Designing a minibinder for 5184_t:CDS:1

The target is 5184_t:CDS:1 from Ambispora leptoticha, or possibly one domain of it.

Target sequence: MHIFYKLYNYGVATAGDTDLVRLNCLIHDKESVRLSDIVTVIISKTDNFNILKDKLKEKSFLLRKTFQEGIVISKKDPNFIPQANEDLIKTYNDDGLDGSWKRVNDPTELIVNHLPKALRDEYTYFVASVDHSRVEL

Starting binder: HSKEYRKELRKALIEELKEVGKEFPDDEEYQKKLKELVDLIDNVNPDDEDKEEEIKELAYELADIAAKQGNDKGAEYHQNLANDVRRILF

Here is the predicted structure of the unmutated complex.
Amino acid sequence: MHIFYKLYNYGVATAGDTDLVRLNCLIHDKESVRLSDIVTVIISKTDNFNILKDKLKEKSFLLRKTFQEGIVISKKDPNFIPQANEDLIKTYNDDGLDGSWKRVNDPTELIVNHLPKALRDEYTYFVASVDHSRVEL
Amino acid sequence: HSKEYRKELRKALIEELKEVGKEFPDDEEYQKKLKELVDLIDNVNPDDEDKEEEIKELAYELADIAAKQGNDKGAEYHQNLANDVRRILF
């Protein structure tokens, strides 16, 4: 099997949605984070958080080796001001995630229901944390 | 994380890289740099911070070789690896 075809079909793509959204997500595994830990994924209006995890696995070998339930998504409460990527990295390294970040407990919820109406490429809206007790190896 | 977990991640990454290498069988430069990358990963000491940058440079070089051949998925794969090196190996 062609390895790249296998790797890039890891997430399930749903045909027929023309409204695509580009999102930045911070992958959190280490005590500290860097700008290179922010990855961009493309989602549709019909994608839920399980699909978000599948798309993150396309970007990260570590996530491909983590069970779905071992990837914990935290969302920024839409009533709070989003943080620019560089400011998020600094704040995270200084203080960790504050109380404006909440775990998504129901992965079947739609991603877009947890986003503000106006999105910006310089902001990060989700953090994906790895629970190392849930690795596939 | 446990040393055994990191050893198993390293082993799994090397296996994936060898499969990826089959996509460039006739490119001598690619195969040479891939071997250098695999050898470096196989022997890396997680405490040796200088090795992180060395591994990332090889991944970027492989991405460039893939991109010059129009293999966008190969280029993306190696760029993603470069950004993931610290999480996997260190």
């Amino acid at each position: 099997m062609h390895i790249f075809y296998k790797l890039y079909n890891y997430g399930v793509a749903t045909a027929g949605d023309t409204d695509l959204v580009r999102l930045n997500c911070l992958i959190h595994d280490k005590e500290s984070v860097r700008l290179s830990d922010i990855v961009t994924v493309i989602i549709s209006k019909t994608d839920n958080f399980n699909i978000l995890k599948d798309k993150l696995k396309e970007k990260s070998f570590l996530l491909r080796k983590t069970f779905q339930e071992g990837i914990v998504i935290s969302k920024k409460d839409p009533n709070f001001i989003p943080q620019a990527n560089e400011d998020l990295i600094k704040t995270y390294n200084d203080d960790g995630l504050d109380g404006s970040w909440k775990r998504v407990n129901d992965p079947t919820e739609l991603i877009v229901n947890h986003l503000p109406k106006a999105l910006r490429d310089e902001y990060t809206y989700f953090v994906a944390s790895v629970d190392h007790s849930r690795v596939e190896l | 994380h446990s040393k055994e977990y990191r050893k198993e991640l390293r082993k799994a990454l090397i296996e994936e890289l060898k499969e990826v290498g089959k996509e460039f069988p006739d490119d001598e430069e690619y195969q040479k740099k891939l071997k250098e990358l695999v050898d470096l990963i196989d022997n890396v000491n997680p405490d040796d911070e200088d090795k992180e940058e060395e591994i990332k440079e090889l991944a970027y070089e492989l991405a460039d070789i893939a991109a010059k051949q129009g293999n966008d998925k190969g280029a993306e794969y190696h760029q993603n690896l470069a950004n993931d090196v610290r999480r996997i190996l260190f």

All structures and changes in binding here are computed predictions, not measurements.

Q: In the first round, does binding survive the binder replacement Ile88→Phe intact?

A: No, it is predicted to weaken greatly. Ile88, in helix 4, rests against the target's Phe61. With phenylalanine, no reliable binding arrangement emerges, perhaps because the ring is too large. The starting design remains the current lead.

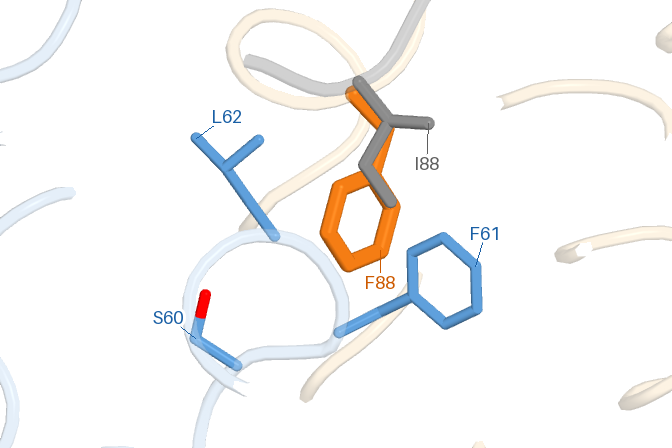
Ile88→Phe overlaid on the earlier pose near target Ser60, Phe61 and Leu62, with the old side chain gray, the new one orange and target residues blue. These views use one predicted model apiece and draw its polar contacts as dashes; only those that persist from model to model count as bonds in the text.

Q: Should I expect Glu52→Lys, in helix 3, to leave binding intact or change it?

A: Expect a large change for the worse. Glu52 forms a salt bridge with the target's Arg34. Lysine likely turns that attraction into repulsion, and the binder's position becomes uncertain.

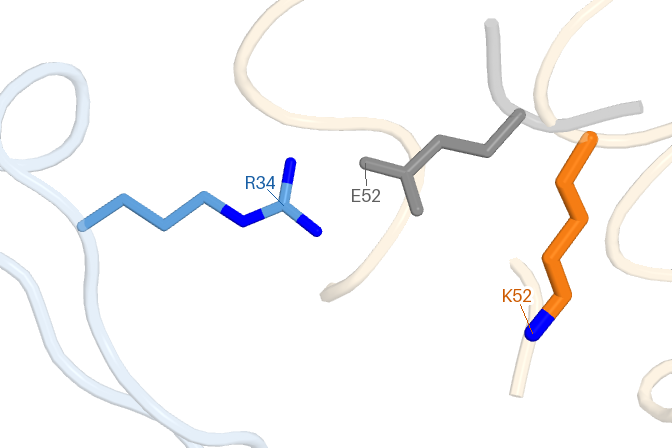
Glu52→Lys beside target Arg34.

Q: If His1→Asn were made at the binder's tip, would binding suffer?

A: No, it is predicted to hold about steady. His1 lies against the target's His132, while asparagine finds no lasting partner, so this contact seems dispensable. The replacement is not kept.

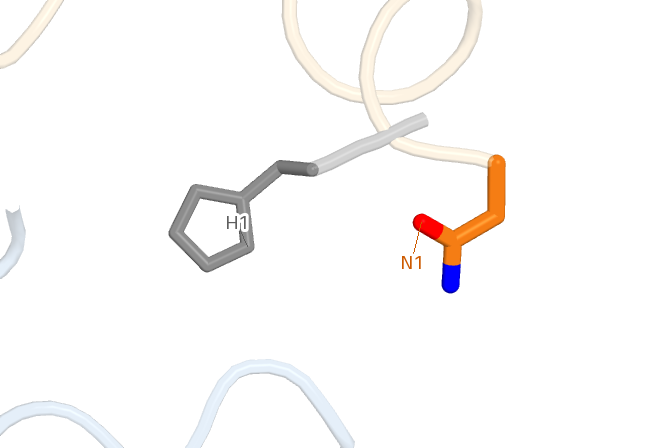
His1→Asn, with the old binder overlaid on the new pose and no target residue near enough to draw.

Q: Is it true that Val20→Phe, in helix 1, would leave binding unaffected?

A: No, predicted binding drops. Val20 nestles against the target's Ile3 and Phe4, and phenylalanine keeps neither contact. The binder's Glu19 and Glu23 also lose their hold on this patch, suggesting that the ring does not fit.

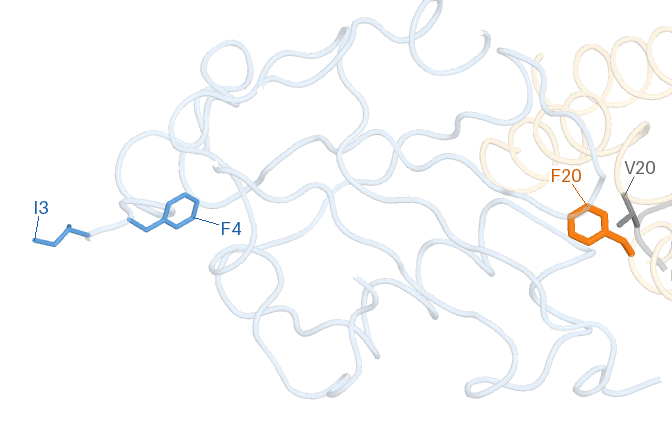
Val20→Phe with target Ile3 and Phe4.

Q: Does Leu13→Met, in helix 1, disrupt association with the target?

A: Yes, severely, according to the prediction. Both side chains touch the target's Phe61, and other binder residues gain contacts. However, the binder's Asp84 loses its hydrogen bond to target Ser60, and its Leu9 leaves target Leu62. Flexible methionine may unsettle the surrounding fit, though the contacts do not clearly explain so large a loss.

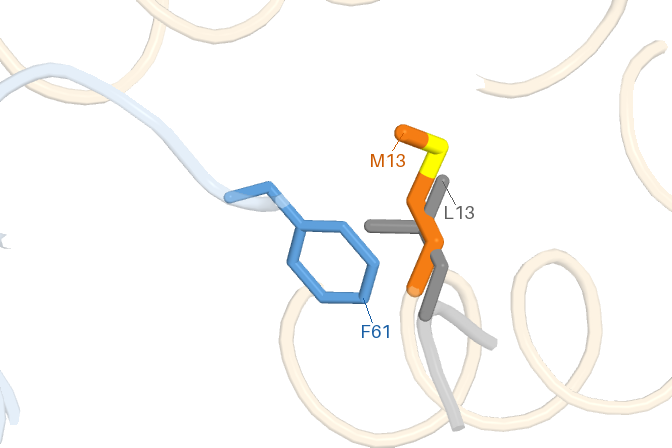
Leu13→Met with target Phe61.

Q: I'm worried Asn80→Trp, in helix 4, might wreck binding. Should I be?

A: Yes, binding is predicted to worsen sharply. Asn80 sits against the target's Lys59. With tryptophan there is no dependable model of the complex, probably because a double ring cannot occupy a small polar residue's space.

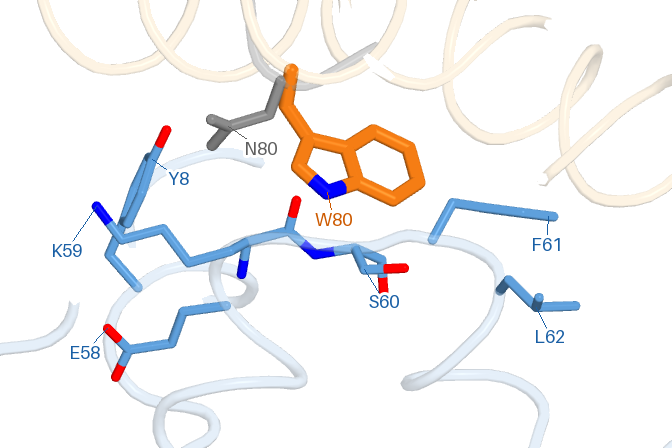
Asn80→Trp overlaid on the earlier pose near target Tyr8, Lys59, Ser60 and Phe61.

Q: Does binding survive Asp84→Trp, in helix 4, intact?

A: No, it is predicted to weaken drastically. Asp84 hydrogen-bonds to the target's Ser60 and to the backbone of Phe61 and Leu62. Tryptophan has no carboxylate to accept such bonds and adds bulk, which likely explains why the binder finds no convincing placement.

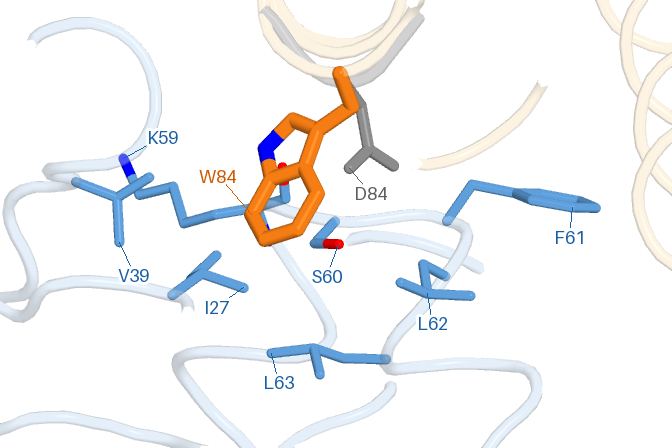
Asp84→Trp overlaid on the earlier pose near target Ser60, Phe61 and Leu62.

Q: Should I expect Phe90→Trp, at the binder's tail, to preserve binding or change it?

A: Expect a change for the worse. Either residue hydrogen-bonds through its backbone to the target's Lys30, but the binder's Arg86 loses a hydrogen bond to target Ser32. The larger ring may disturb that neighbor while adding no contact itself.

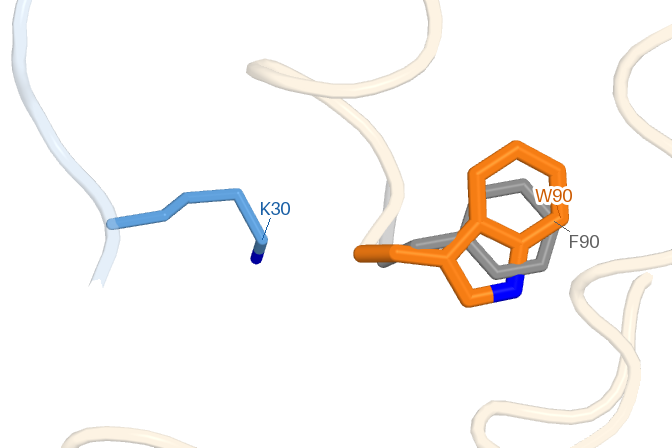
Phe90→Trp with target Lys30.

Q: If Asp84→Glu were made in helix 4, would binding suffer?

A: No, predicted binding actually improves. Glutamate keeps the hydrogen bonds to the target's Ser60 and the Phe61 and Leu62 backbone, and now also presses against Phe61. The extra methylene seems to improve the fit while preserving the acid that tryptophan lacks, although the binder's Arg87 loses touch with target Asp29. This design becomes the current lead.

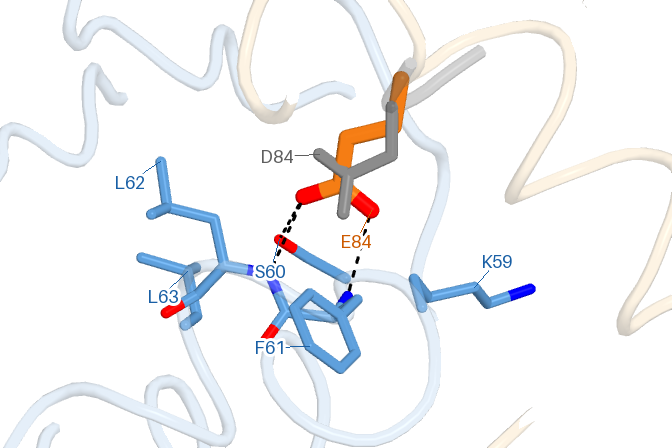
Asp84→Glu with target Ser60, Phe61 and Leu62.

Q: Is it true that Glu52→Trp, in helix 3, would leave the current lead's binding unaffected?

A: No, predicted binding falls steeply, leaving no trustworthy pose. Like lysine, tryptophan gives up the salt bridge to the target's Arg34. Since a neutral residue also fares badly, losing the acid is a plausible common cause.

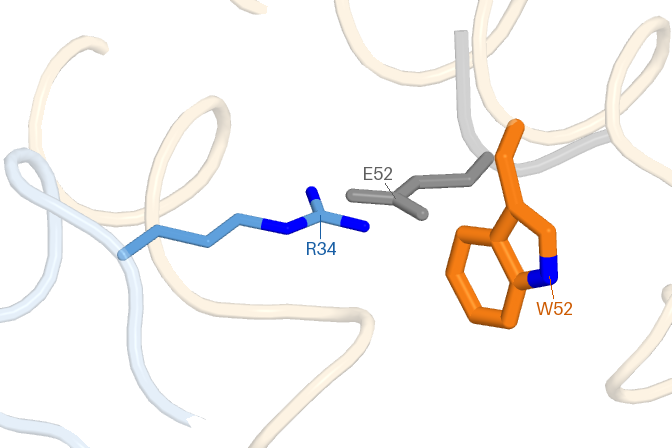
Glu52→Trp overlaid on the earlier pose beside target Arg34.

Q: Does Arg87→Leu, in helix 4, disrupt association with the target?

A: No, association is predicted to strengthen. Arg87 touches the target's Ile27 and Leu62 and forms a salt bridge with Asp37. Leucine gives up the bridge and Leu62, stays against Ile27 and Asp37, and gains Lys30. A compact hydrophobic residue may suit this partly greasy site better, especially as the binder's Arg86 also pairs with target Asp37. The current lead now carries Glu84 and Leu87.

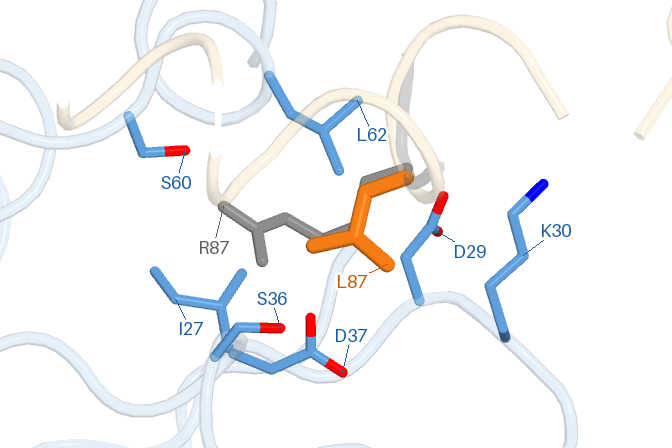
Arg87→Leu with target Ile27, Lys30, Asp37 and Leu62.

Q: I'm worried Ala12→Ile, in helix 1, might wreck binding. Should I be?

A: Yes, predicted binding is far worse. Ala12 only grazes the target's Phe61, Lys65 and Leu137. Isoleucine presses on the first two, but the binder shifts, gaining some contacts while losing others to target Leu62, Ile3 and Phe4. Branched bulk so close to the backbone may push the helix out of place.

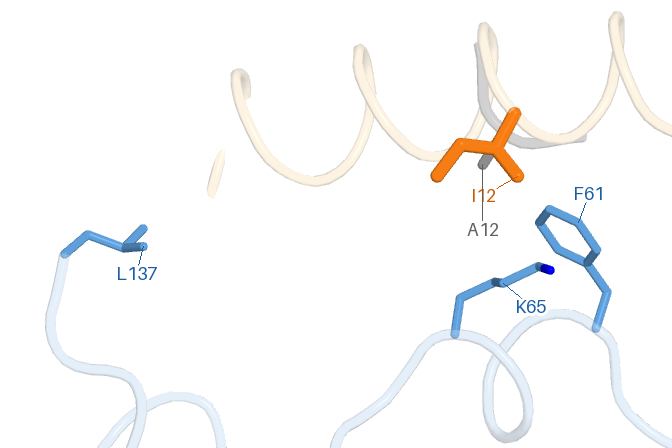
Ala12→Ile with target Phe61, Lys65 and Leu137.

Q: Does binding survive Glu23→Leu, in helix 1, intact?

A: Yes, essentially intact in the prediction. Leucine loses glutamate's hydrogen bond to the target's His2 but still lies against His2, Ile3 and Phe4. Covering this patch appears to matter more than the bond. The current lead keeps Glu23.

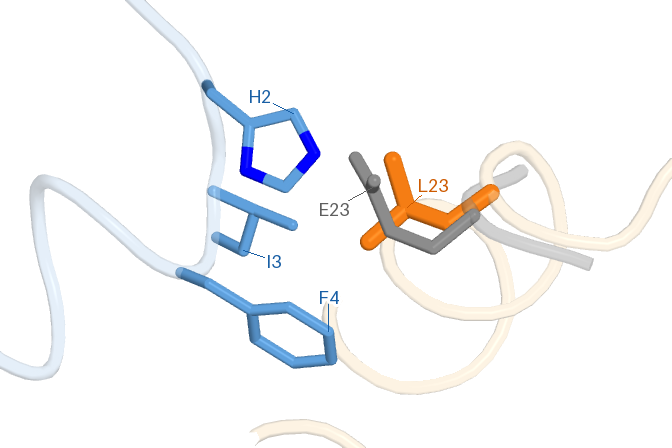
Glu23→Leu with target His2, Ile3 and Phe4.

Q: Should I expect Lys73→Glu, in helix 4, to leave binding intact or change it?

A: Expect it to stay about the same. Both residues rest on the target's Phe4 and Tyr8, probably through their hydrocarbon stems, so the charge seems unimportant. The current lead keeps Lys73.

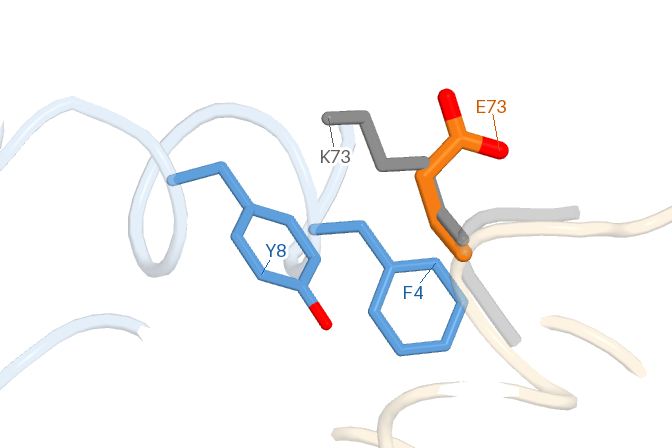
Lys73→Glu with target Phe4 and Tyr8.

Q: If Val20→Glu were made in helix 1, would binding suffer?

A: Yes, it is predicted to suffer badly, with no credible docked arrangement. Replacing valine puts a charge against the target's hydrophobic Ile3 and Phe4. Together with the phenylalanine result, this suggests the position needs something both small and nonpolar.

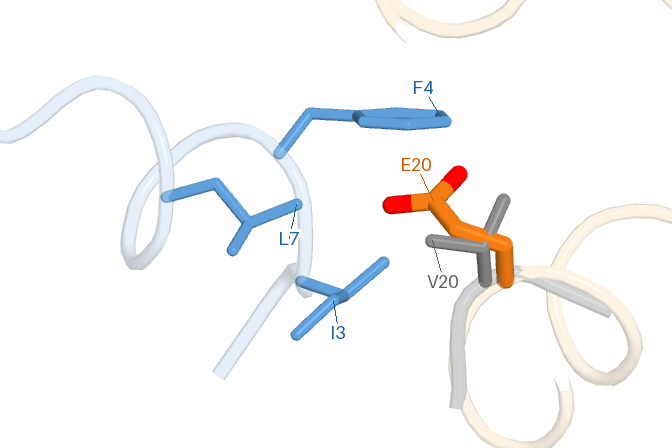
Val20→Glu overlaid on the earlier pose near target Ile3, Phe4 and Leu7.

Q: Is it true that Ala12→Glu, in helix 1, would leave binding unaffected?

A: Yes, predicted binding is essentially unchanged. Where alanine hardly reaches the target, glutamate lies along its Lys65 and forms a salt bridge. It may bend aside as isoleucine cannot, but the bridge brings no clear gain, so Ala12 stays.

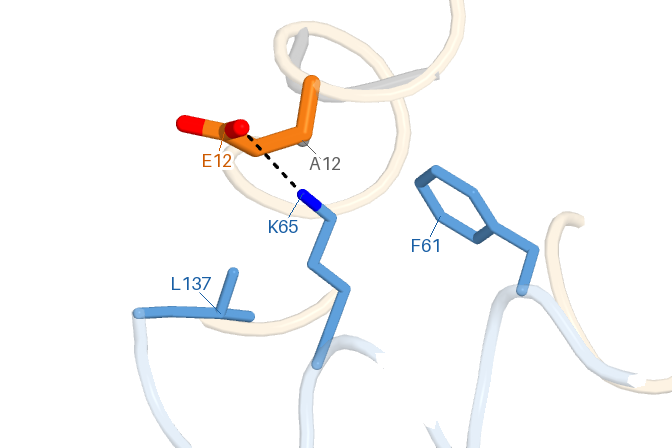
Ala12→Glu with target Phe61, Lys65 and Leu137.

Q: Does Asn83→Tyr, in helix 4, disrupt association with the target?

A: Yes, the predicted disruption is large. Asn83 sits against the target's Ser36. With tyrosine the binder cannot be placed with confidence, possibly because the ring crowds that spot.

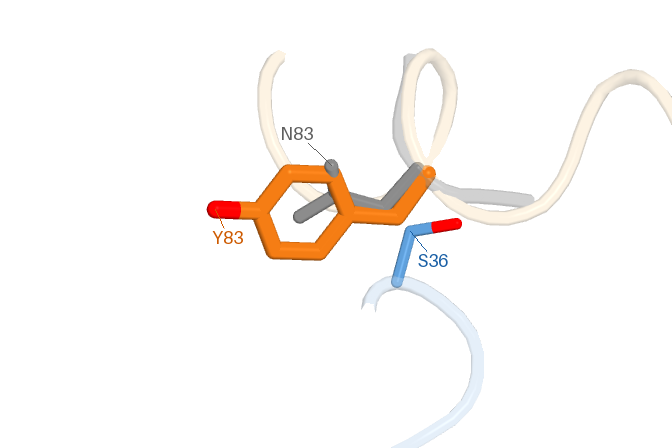
Asn83→Tyr overlaid on the earlier pose beside target Ser36.

The best design overall carries Asp84→Glu and Arg87→Leu. Its interface is modelled confidently, and it is predicted to bind better than the starting design.

Final binder: HSKEYRKELRKALIEELKEVGKEFPDDEEYQKKLKELVDLIDNVNPDDEDKEEEIKELAYELADIAAKQGNDKGAEYHQNLANEVRLILF

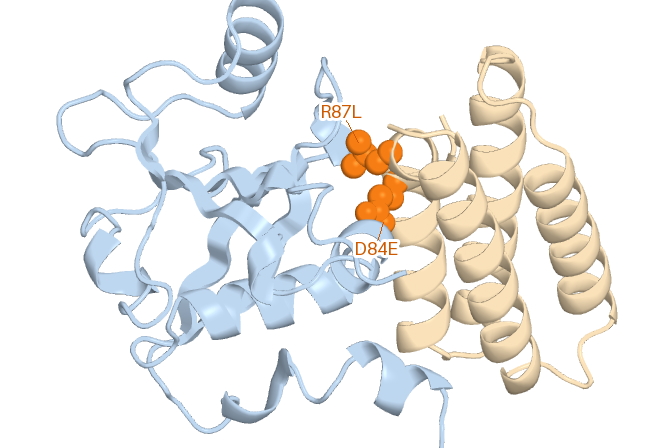
The final complex, with the target pale blue, the binder pale orange and the changed side chains as orange spheres.

The predictions favor a binder that fits this target closely with helices 1 and 4. On the binder, they favor glutamate at 84 to bond with the target's Ser60 and neighboring backbone, an acid at 52 facing target Arg34, and leucine at 87 against target Ile27. They also favor keeping Leu13 and Ile88 on the target's Phe61, and small, nonpolar Val20 on its Ile3 and Phe4.

Binder positions 1, 23 and 73 tolerate the replacements tried, and 12 accepts alanine or glutamate. The predictions argue against large aromatic rings at 20, 52, 80, 83, 84 and 88, tryptophan at 90, isoleucine at 12, methionine at 13, an acid at 20 and a positive charge at 52.